Scientist: This site on a Vibrio flavodoxin mixes oily side chains with charged and polar ones, across helices and loops. How does a minibinder cover the greasy parts without burying charges that have no partner?

The target reads: MTPSSHAIVEIKNQWLWSQVDVEYPTPESLKGRALYQAHTASRQVQPFASQPQDSAALDDIFLVDFHRLTIMFALLQAAQMETEAEQNLLVEFFTQIIFSEPCSLYVGFENSQPVAAAIVTAHDDNVLVSDIALNTNQTYADAPQFAAAVLAKWCQAHAFDGEAFLEV

The starting binder reads: REFSFDVDVFDAMEFFEAKAERSDSPFAREFRRHVEEYRGEELSERERRLAFRRILHIMLRFYPDEFFRLLDEFEEARAQ

The predicted pose of the binder on its target:
């Protein structure tokens, strides 16, 4: 893990963890953050090479910018947990997110159903794709494939010629 | 002070909507804006509950004094 990849992962973590650093957090949202931290503590960051993408395939990937997409994002993240109790805590945590730089949330659809989620974090000349959640689907084979699509989608709105990283 | 989702979210939202219709406060304007965002959407009951919980948390985060005043009124009305 390089110093640059450590810095951008820390930026994403601090941004996400801070979403419940508020005056009146719910106990459930704080437990959800603790569960997220425990679940993700062993993830690794690696260099990530972009892949050519058919621009039409990116039409089913959306920046999360309103309440309904935020709920879908949270449910996709929670679905990765084994128990309903854990799922409810993660939903509580992820639904606290207020949209702000440097992180952007994305949801990917298949046949009008949300099937994939990820976070894109940009800092200096680096970008991180992280928090990849995949439900059963025929469009995105694995986390690197969805990450490549999300990065391409993000690049439609951002000039980028720096280094990319994937956290899994 | 603590806000828990033991409160019936649908009843709380109905109460807050009624109060917001009669007000021009910043709280009321923002609350109506958030509610309008999902008006007409086809949402499951689970999705509606989560959306309402999110709206209430946003209002609590940015307008805590008004939120708790309305919550106290809601709880008092339910106790009757």
């Amino acid at each position: 893990m390089t110093p640059s990849s450590h810095a951008i992962v820390e930026i994403k973590n601090q941004w996400l963890w801070s979403q419940v650093d508020v005056e009146y957090p719910t106990p459930e949202s704080l437990k959800g953050r603790a569960l997220y931290q425990a679940h993700t503590a062993s993830r690794q960051v690696q260099p990530f090479a972009s892949q050519p993408q058919d621009s039409a395939a990116l039409d089913d990937i959306f920046l999360v910018d309103f309440h309904r997409l935020t709920i879908m994002f949270a449910l996709l993240q929670a679905a990765q947990m084994e128990t309903e109790a854990e799922q409810n805590l993660l939903v509580e945590f992820f639904t606290q997110i207020i949209f702000s730089e440097p992180c952007s949330l994305y949801v990917g659809f298949e046949n009008s159903q949300p099937v994939a989620a990820a976070i894109v974090t940009a800092h200096d000349d680096n970008v991180l794709v992280s928090d990849i959640a995949l439900n059963t689907n025929q469009t995105y084979a694995d986390a690197p494939q969805f990450a490549a699509a999300v990065l391409a989608k993000w690049c439609q709105a951002h000039a980028f010629d720096g280094e990319a990283f994937l956290e899994v | 002070r603590e806000f828990s989702f033991d409160v019936d979210v649908f009843d709380a939202m109905e109460f807050f909507e009624a109060k917001a219709e009669r007000s021009d406060s910043p709280f009321a304007r923002e609350f109506r804006r958030h509610v309008e965002e999902y008006r007409g959407e086809e949402l499951s009951e689970r999705e509606r509950r989560l959306a309402f919980r999110r709206i209430l948390h946003i209002m609590l985060r940015f307008y805590p004094d008004e939120f708790f005043r309305l919550l106290d009124e809601f709880e008092e009305a339910r106790a009757q």

Colleague: At the start, the binder's third helix lies across the target's H67, I71, V91 and E92, and the start of its fourth helix meets target Y24. All structures and binding effects here are computed, not measured.

Scientist: Is binding worse or better with E37I/L43S/F62H?

Colleague: Far worse, by prediction. Binder E37, in the second helix, packs on target F66 and H67 and hydrogen-bonds to the H67 backbone. Loop residue L43 rests on target R68, while F62 only grazes target I98. Isoleucine cannot make that side-chain bond and serine offers little to pack, but the mutant has no reliable pose, so blame is uncertain.

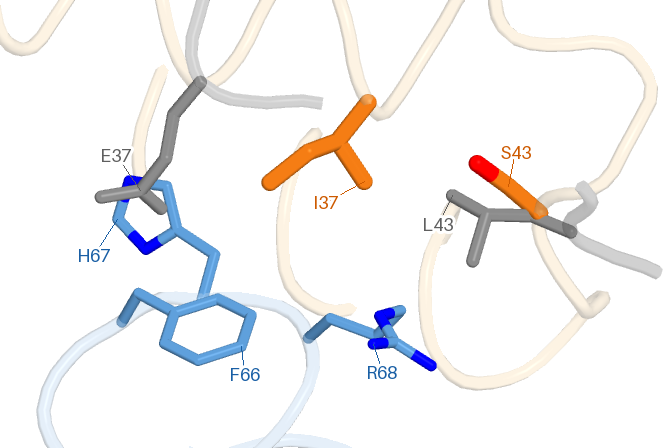
E37I/L43S laid onto the earlier pose near target F66, H67 and R68, with old side chains gray, new ones orange and target residues blue. The close-ups each come from a single predicted structure, whose polar contacts are dashed; the discussion ignores those that don't recur across predictions.

Scientist: How does F5N/R54S stack up against the working design, which is still the starting one?

Colleague: Behind it, in the model. Binder R54, in the third helix, lies along target H67, T70 and I71, hydrogen-bonding to H67 and the backbone of T95 and I97. Serine merely brushes I71 and T95. Loop position 5 moves from target T26 to E28. Losing arginine's reach is the likelier cost, though neither swap is isolated.

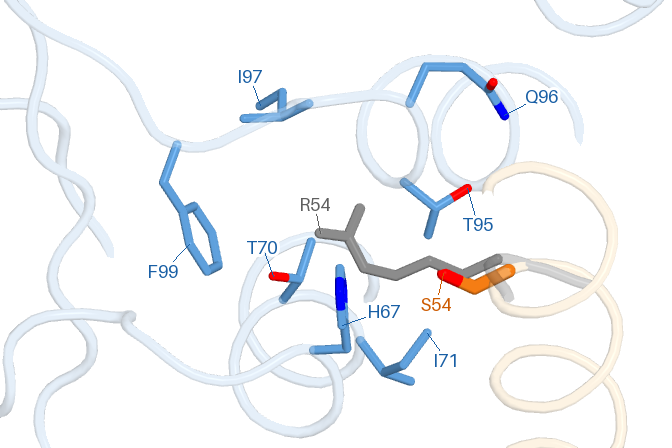
R54S beside target H67, T70, I71, T95 and I97.

Scientist: Rate E41D/L43E/L50A as a change to binding.

Colleague: Very harmful, the prediction says, with no dependable pose. Binder E41 and L43 meet target R68 through a salt bridge and packing, respectively, and L50, in the third helix, covers target I71, L75 and V91. Shortening the acid, charging a leucine and exposing that oily patch could each contribute.

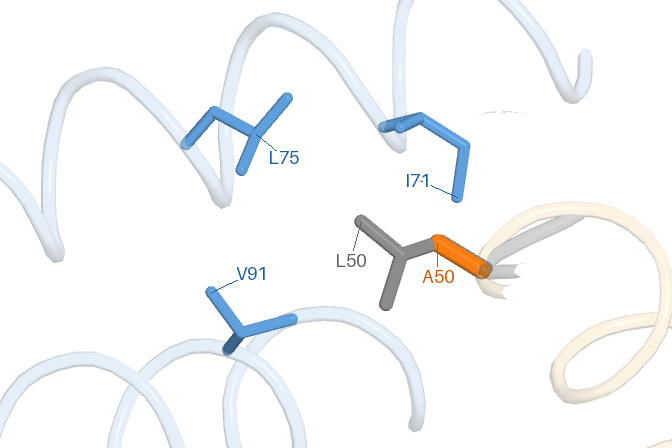
L50A laid onto the earlier pose, with target I71, L75 and V91.

Scientist: Does D6E make binding worse or better?

Colleague: Neither; the prediction is about unchanged. Neither acid at this loop position keeps a steady hold on the target. Binder I58 picks up target I98, but the swap is not kept.

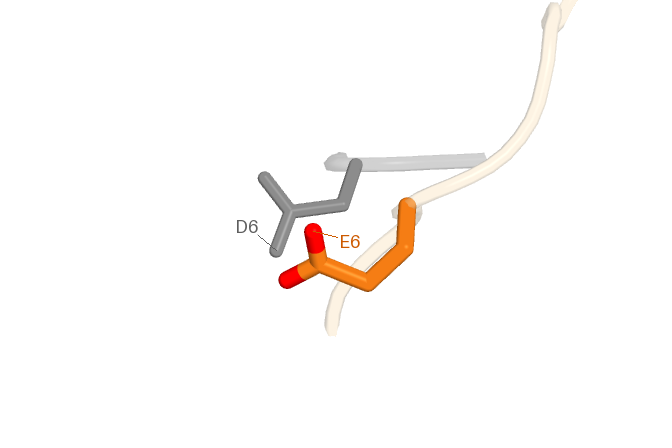
D6E, with no target residue close enough to be drawn.

Scientist: How does S4T compare?

Colleague: It is predicted to be ahead, and becomes the working design. The loop serine grazes target E28, while threonine has no steady contact. Elsewhere, binder E47 and I58 gain packing on target I71 and I98, and binder H57 loses its hydrogen bond to target E92. Any benefit seems indirect.

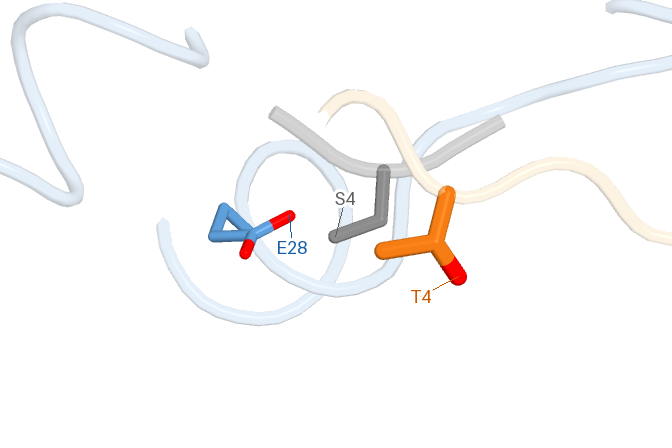
S4T near target E28.

Scientist: What is the verdict on L50V/R61E?

Colleague: Very harmful, as modelled. Valine keeps target I71 and V91 but falls short of L75. Binder R61, in the third helix, packs on target V22 and I98 and bonds to the Q19 backbone; glutamate retains only V22. The pose shifts, and binder L43, E47 and I55 lose their packing. Both shorter side chains may matter.

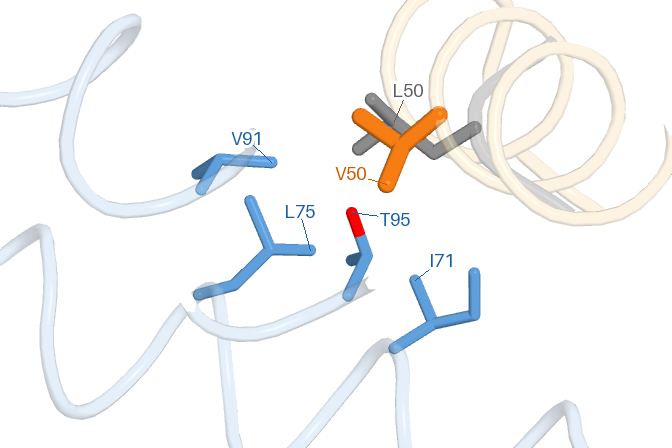
L50V among target I71, L75, V91 and T95.

Scientist: Is L50R worse or better?

Colleague: Far worse, in the prediction, and no convincing pose emerges. This lone swap probably puts a charge against the hydrophobic I71, L75 and V91 of the target, where leucine sat and nothing would compensate for the water it sheds.

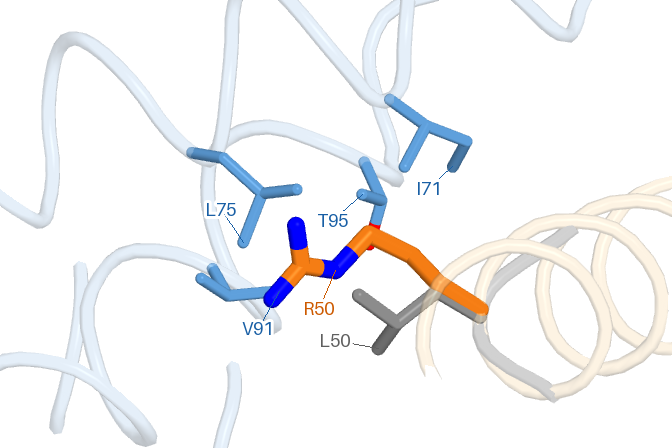
L50R laid onto the earlier pose, with target I71, L75, V91 and T95.

Scientist: Where does L60F stand against the working design?

Colleague: Far behind, computationally. Leucine and phenylalanine at this third-helix position both pack on target Y24, so the contacts don't explain it. The rigid ring may simply fit poorly.

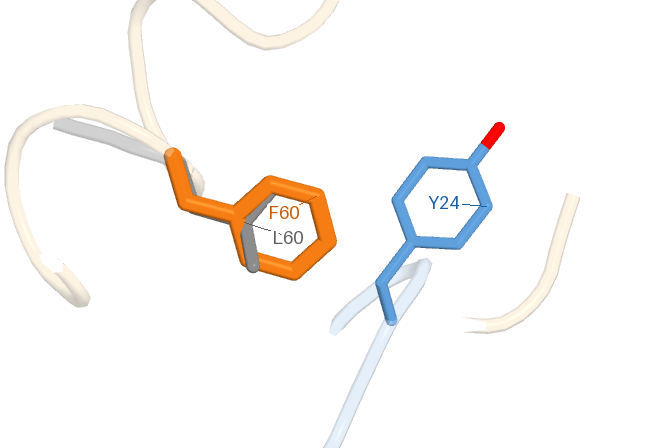
L60F beside target Y24.

Scientist: How would you rate L50V/L56F?

Colleague: Harmful, most likely, going by the model. Valine again misses target L75, and position 56 has no steady contact with either side chain. Binder R46 gains target L75 and Q87, but binder R54 and I55 lose packing on target H67. Valine may be too small, although L56F could act through the fold.

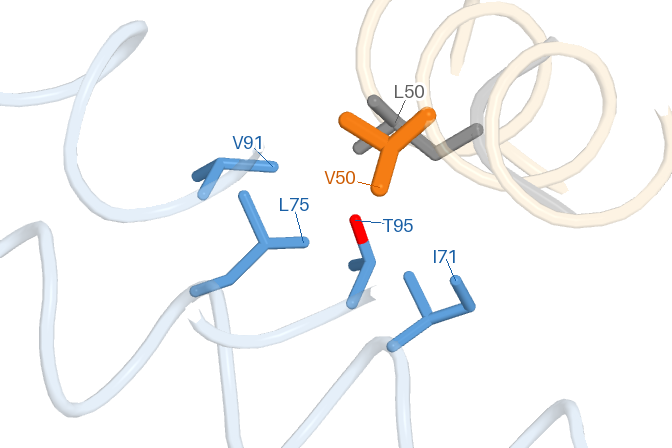
L50V with target I71, L75, V91 and T95.

Scientist: Worse or better with L50F/R53A/F62V?

Colleague: Predicted far worse. Phenylalanine at 50 keeps target I71 and V91 and trades L75 for N88. Alanine at 53 removes the salt bridge to target E92, and valine at 62 gives up packing on target I98. Those losses along the third helix could explain it, leaving the ring's own effect unknown.

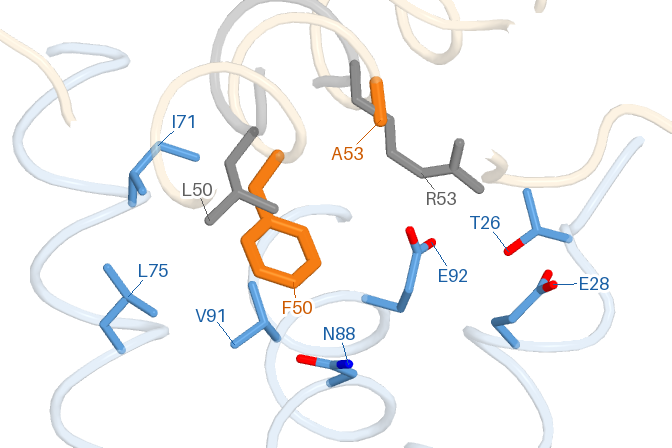
L50F/R53A near target I71, L75, N88, V91 and E92.

Scientist: How does F5M/A51G/F68W stack up?

Colleague: Ahead, by prediction, so all three swaps carry forward. Methionine packs on target E28, where phenylalanine no longer had a steady contact. Position 51 still just skims target I71, and tryptophan offers target Y24 a broader ring from the fourth helix. Binder Y38 gains target I71 and binder H57 regains its bond to target E92, while binder E41 loses its salt bridge. No single swap can take the credit.

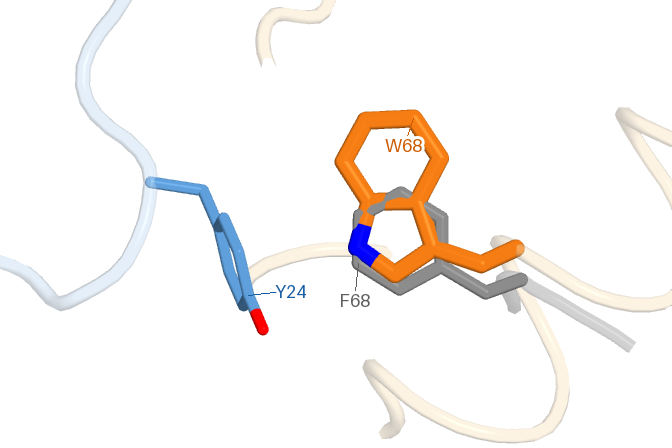
F68W against target Y24.

Scientist: Rate L50F/H57N.

Colleague: Beneficial, the model suggests, and this is now the working design. Phenylalanine packs on target N88 and V91, leaving I71 and L75. Asparagine, further along the helix, keeps the hydrogen bond to target E92 and packing on Q96, but releases T26. The binder's opening loop gains contacts with target T26, P27 and E28. So the ring can be accommodated, perhaps because R53 and F62 remain or because position 57 is smaller.

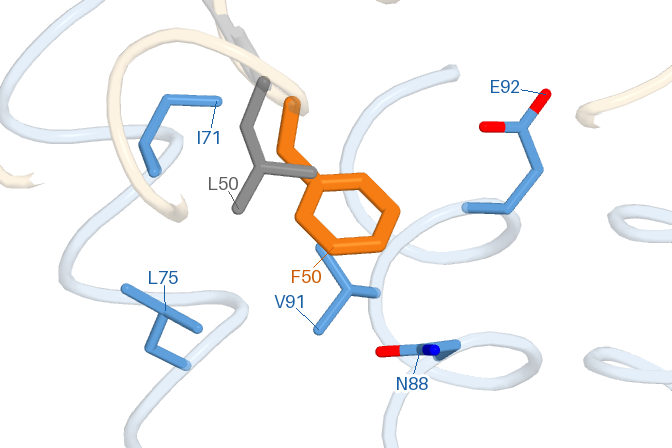
L50F among target I71, L75, N88, V91 and E92.

Scientist: Is binding worse or better with E47Q/G51W/I55H?

Colleague: Worse, as computed. Along the third helix, glutamine loosens position 47's packing on target I71, tryptophan reaches target R68 and I71, and histidine keeps position 55 on target H67. Binder Y38 loses H67 and R68, and binder E37 loses target F66. The tryptophan may crowd out its neighbours.

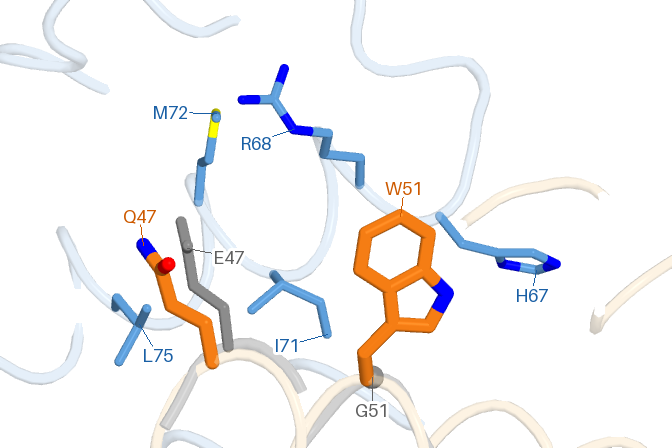
E47Q/G51W near target H67, R68, I71 and L75.

Scientist: How does T4V/E47Y measure up?

Colleague: It is predicted to fall behind. Valine only grazes target P27, on which threonine now packs. Tyrosine extends from target I71 to R68, M72 and L75 and bonds to the R68 backbone, but binder R46 loses target L75 and Q87. The added coverage may come at the expense of a useful neighbour.

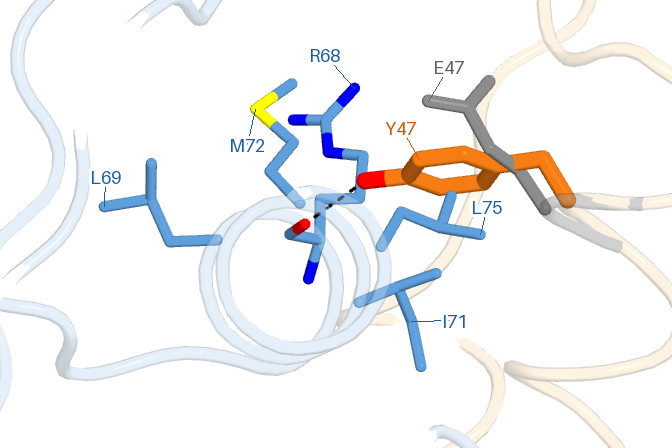
E47Y with target R68, I71, M72 and L75.

Scientist: What rating does R61F get?

Colleague: Neutral, most likely, in the model, and arginine stays. Both side chains pack on target V22 and I98. That suggests nonpolar reach matters more here than positive charge, and fits the earlier glutamate missing I98.

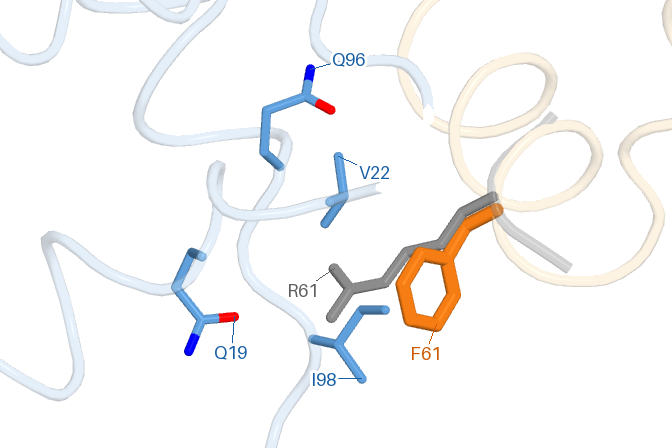
R61F near target Q19, V22, Q96 and I98.

Scientist: Does E37D/L43K leave binding worse or better?

Colleague: Much worse, by prediction. The binder adopts a different pose, and neither position keeps a steady contact. Aspartate may be too short to bond to the target's H67 backbone, and lysine would bring a like charge to target R68, where leucine packed.

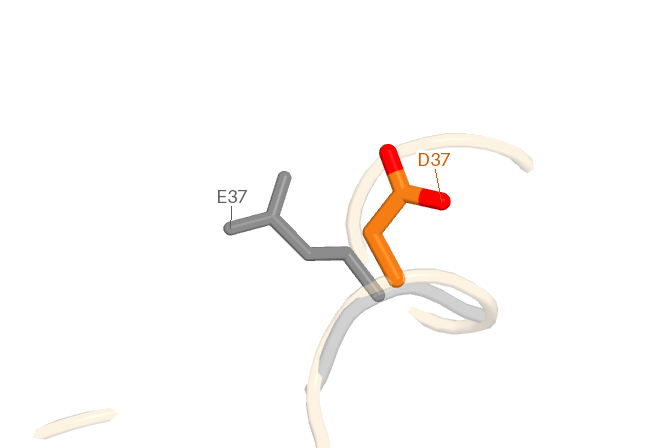
E37D with the old binder laid onto the new pose and no target residue close enough to be drawn.

Scientist: How does R1I fare against the working design?

Colleague: It trails, in the prediction. Isoleucine packs on target Y24, which arginine hardly touches, and binder R53 gains a salt bridge to target E28. However, binder F3 and T4 lose target T26 and P27, and binder M5 loses its backbone bond to E28. The new contact seems to pull the loop out of place.

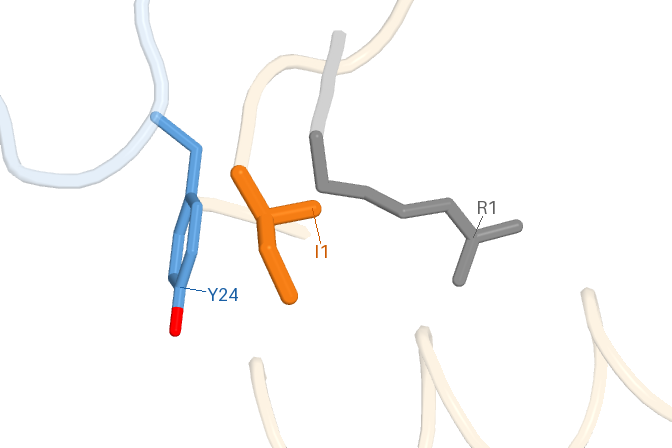
R1I beside target Y24.

Scientist: Rate R46V/R54E/I55Q.

Colleague: Harmful, as predicted. Valine keeps target L75 but cannot make arginine's hydrogen bonds to Q87 and N88. Glutamate still bonds to target H67 but loses T70 and the backbone bonds to T95 and I97, presumably because it cannot donate to carbonyls. Glutamine lets go of H67, where isoleucine packed. The losses cannot be weighed separately.

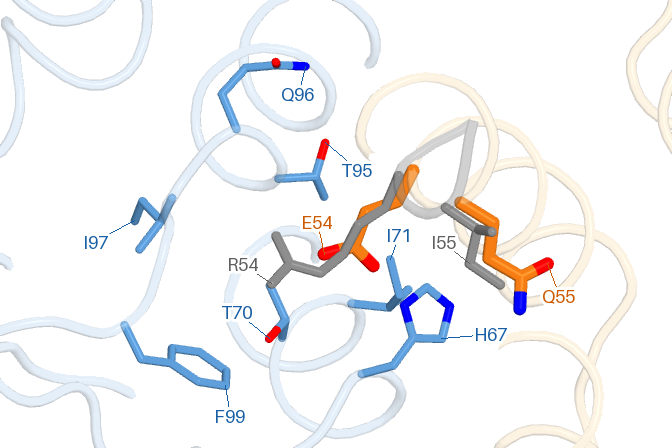
R54E/I55Q near target H67, T70, I71, T95 and I97.

Scientist: Which design is best overall?

Colleague: The one carrying S4T/F5M/L50F/A51G/H57N/F68W. Its predicted binding is far better than the start's, and its interface is modelled with confidence.

Its sequence is: REFTMDVDVFDAMEFFEAKAERSDSPFAREFRRHVEEYRGEELSERERRFGFRRILNIMLRFYPDEFWRLLDEFEEARAQ

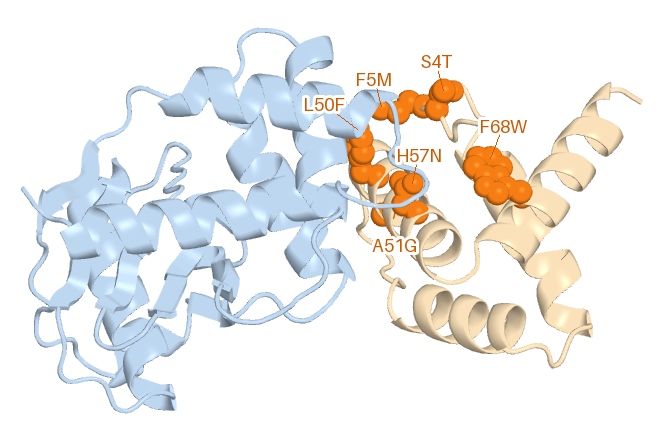
The final complex, with the target pale blue, the binder pale orange and side chains that differ from the start as orange spheres.

Scientist: What does this target want from a binder?

Colleague: The predictions favor a third helix that combines packing with long polar side chains. That means arginine at 54 for target H67 and the T95 and I97 backbone, at 53 for E92, and at 46 for Q87 and N88. Position 50 suits leucine, or phenylalanine alongside N57, over target V91. Position 61 takes arginine or phenylalanine against target V22 and I98.

Around that helix, they favor binder E37, L43 and I55 on the target's F66 to R68 stretch, binder L60 and an aromatic at 68 on target Y24, and an opening loop with T4 and M5 lying along target T26 to E28. Much of this rests on combined swaps, so it is tentative.

They argue against a charged or small residue at 50, phenylalanine at 60, isoleucine at 1, and bulky additions at 47 or 51 that gain contacts while their neighbours lose them.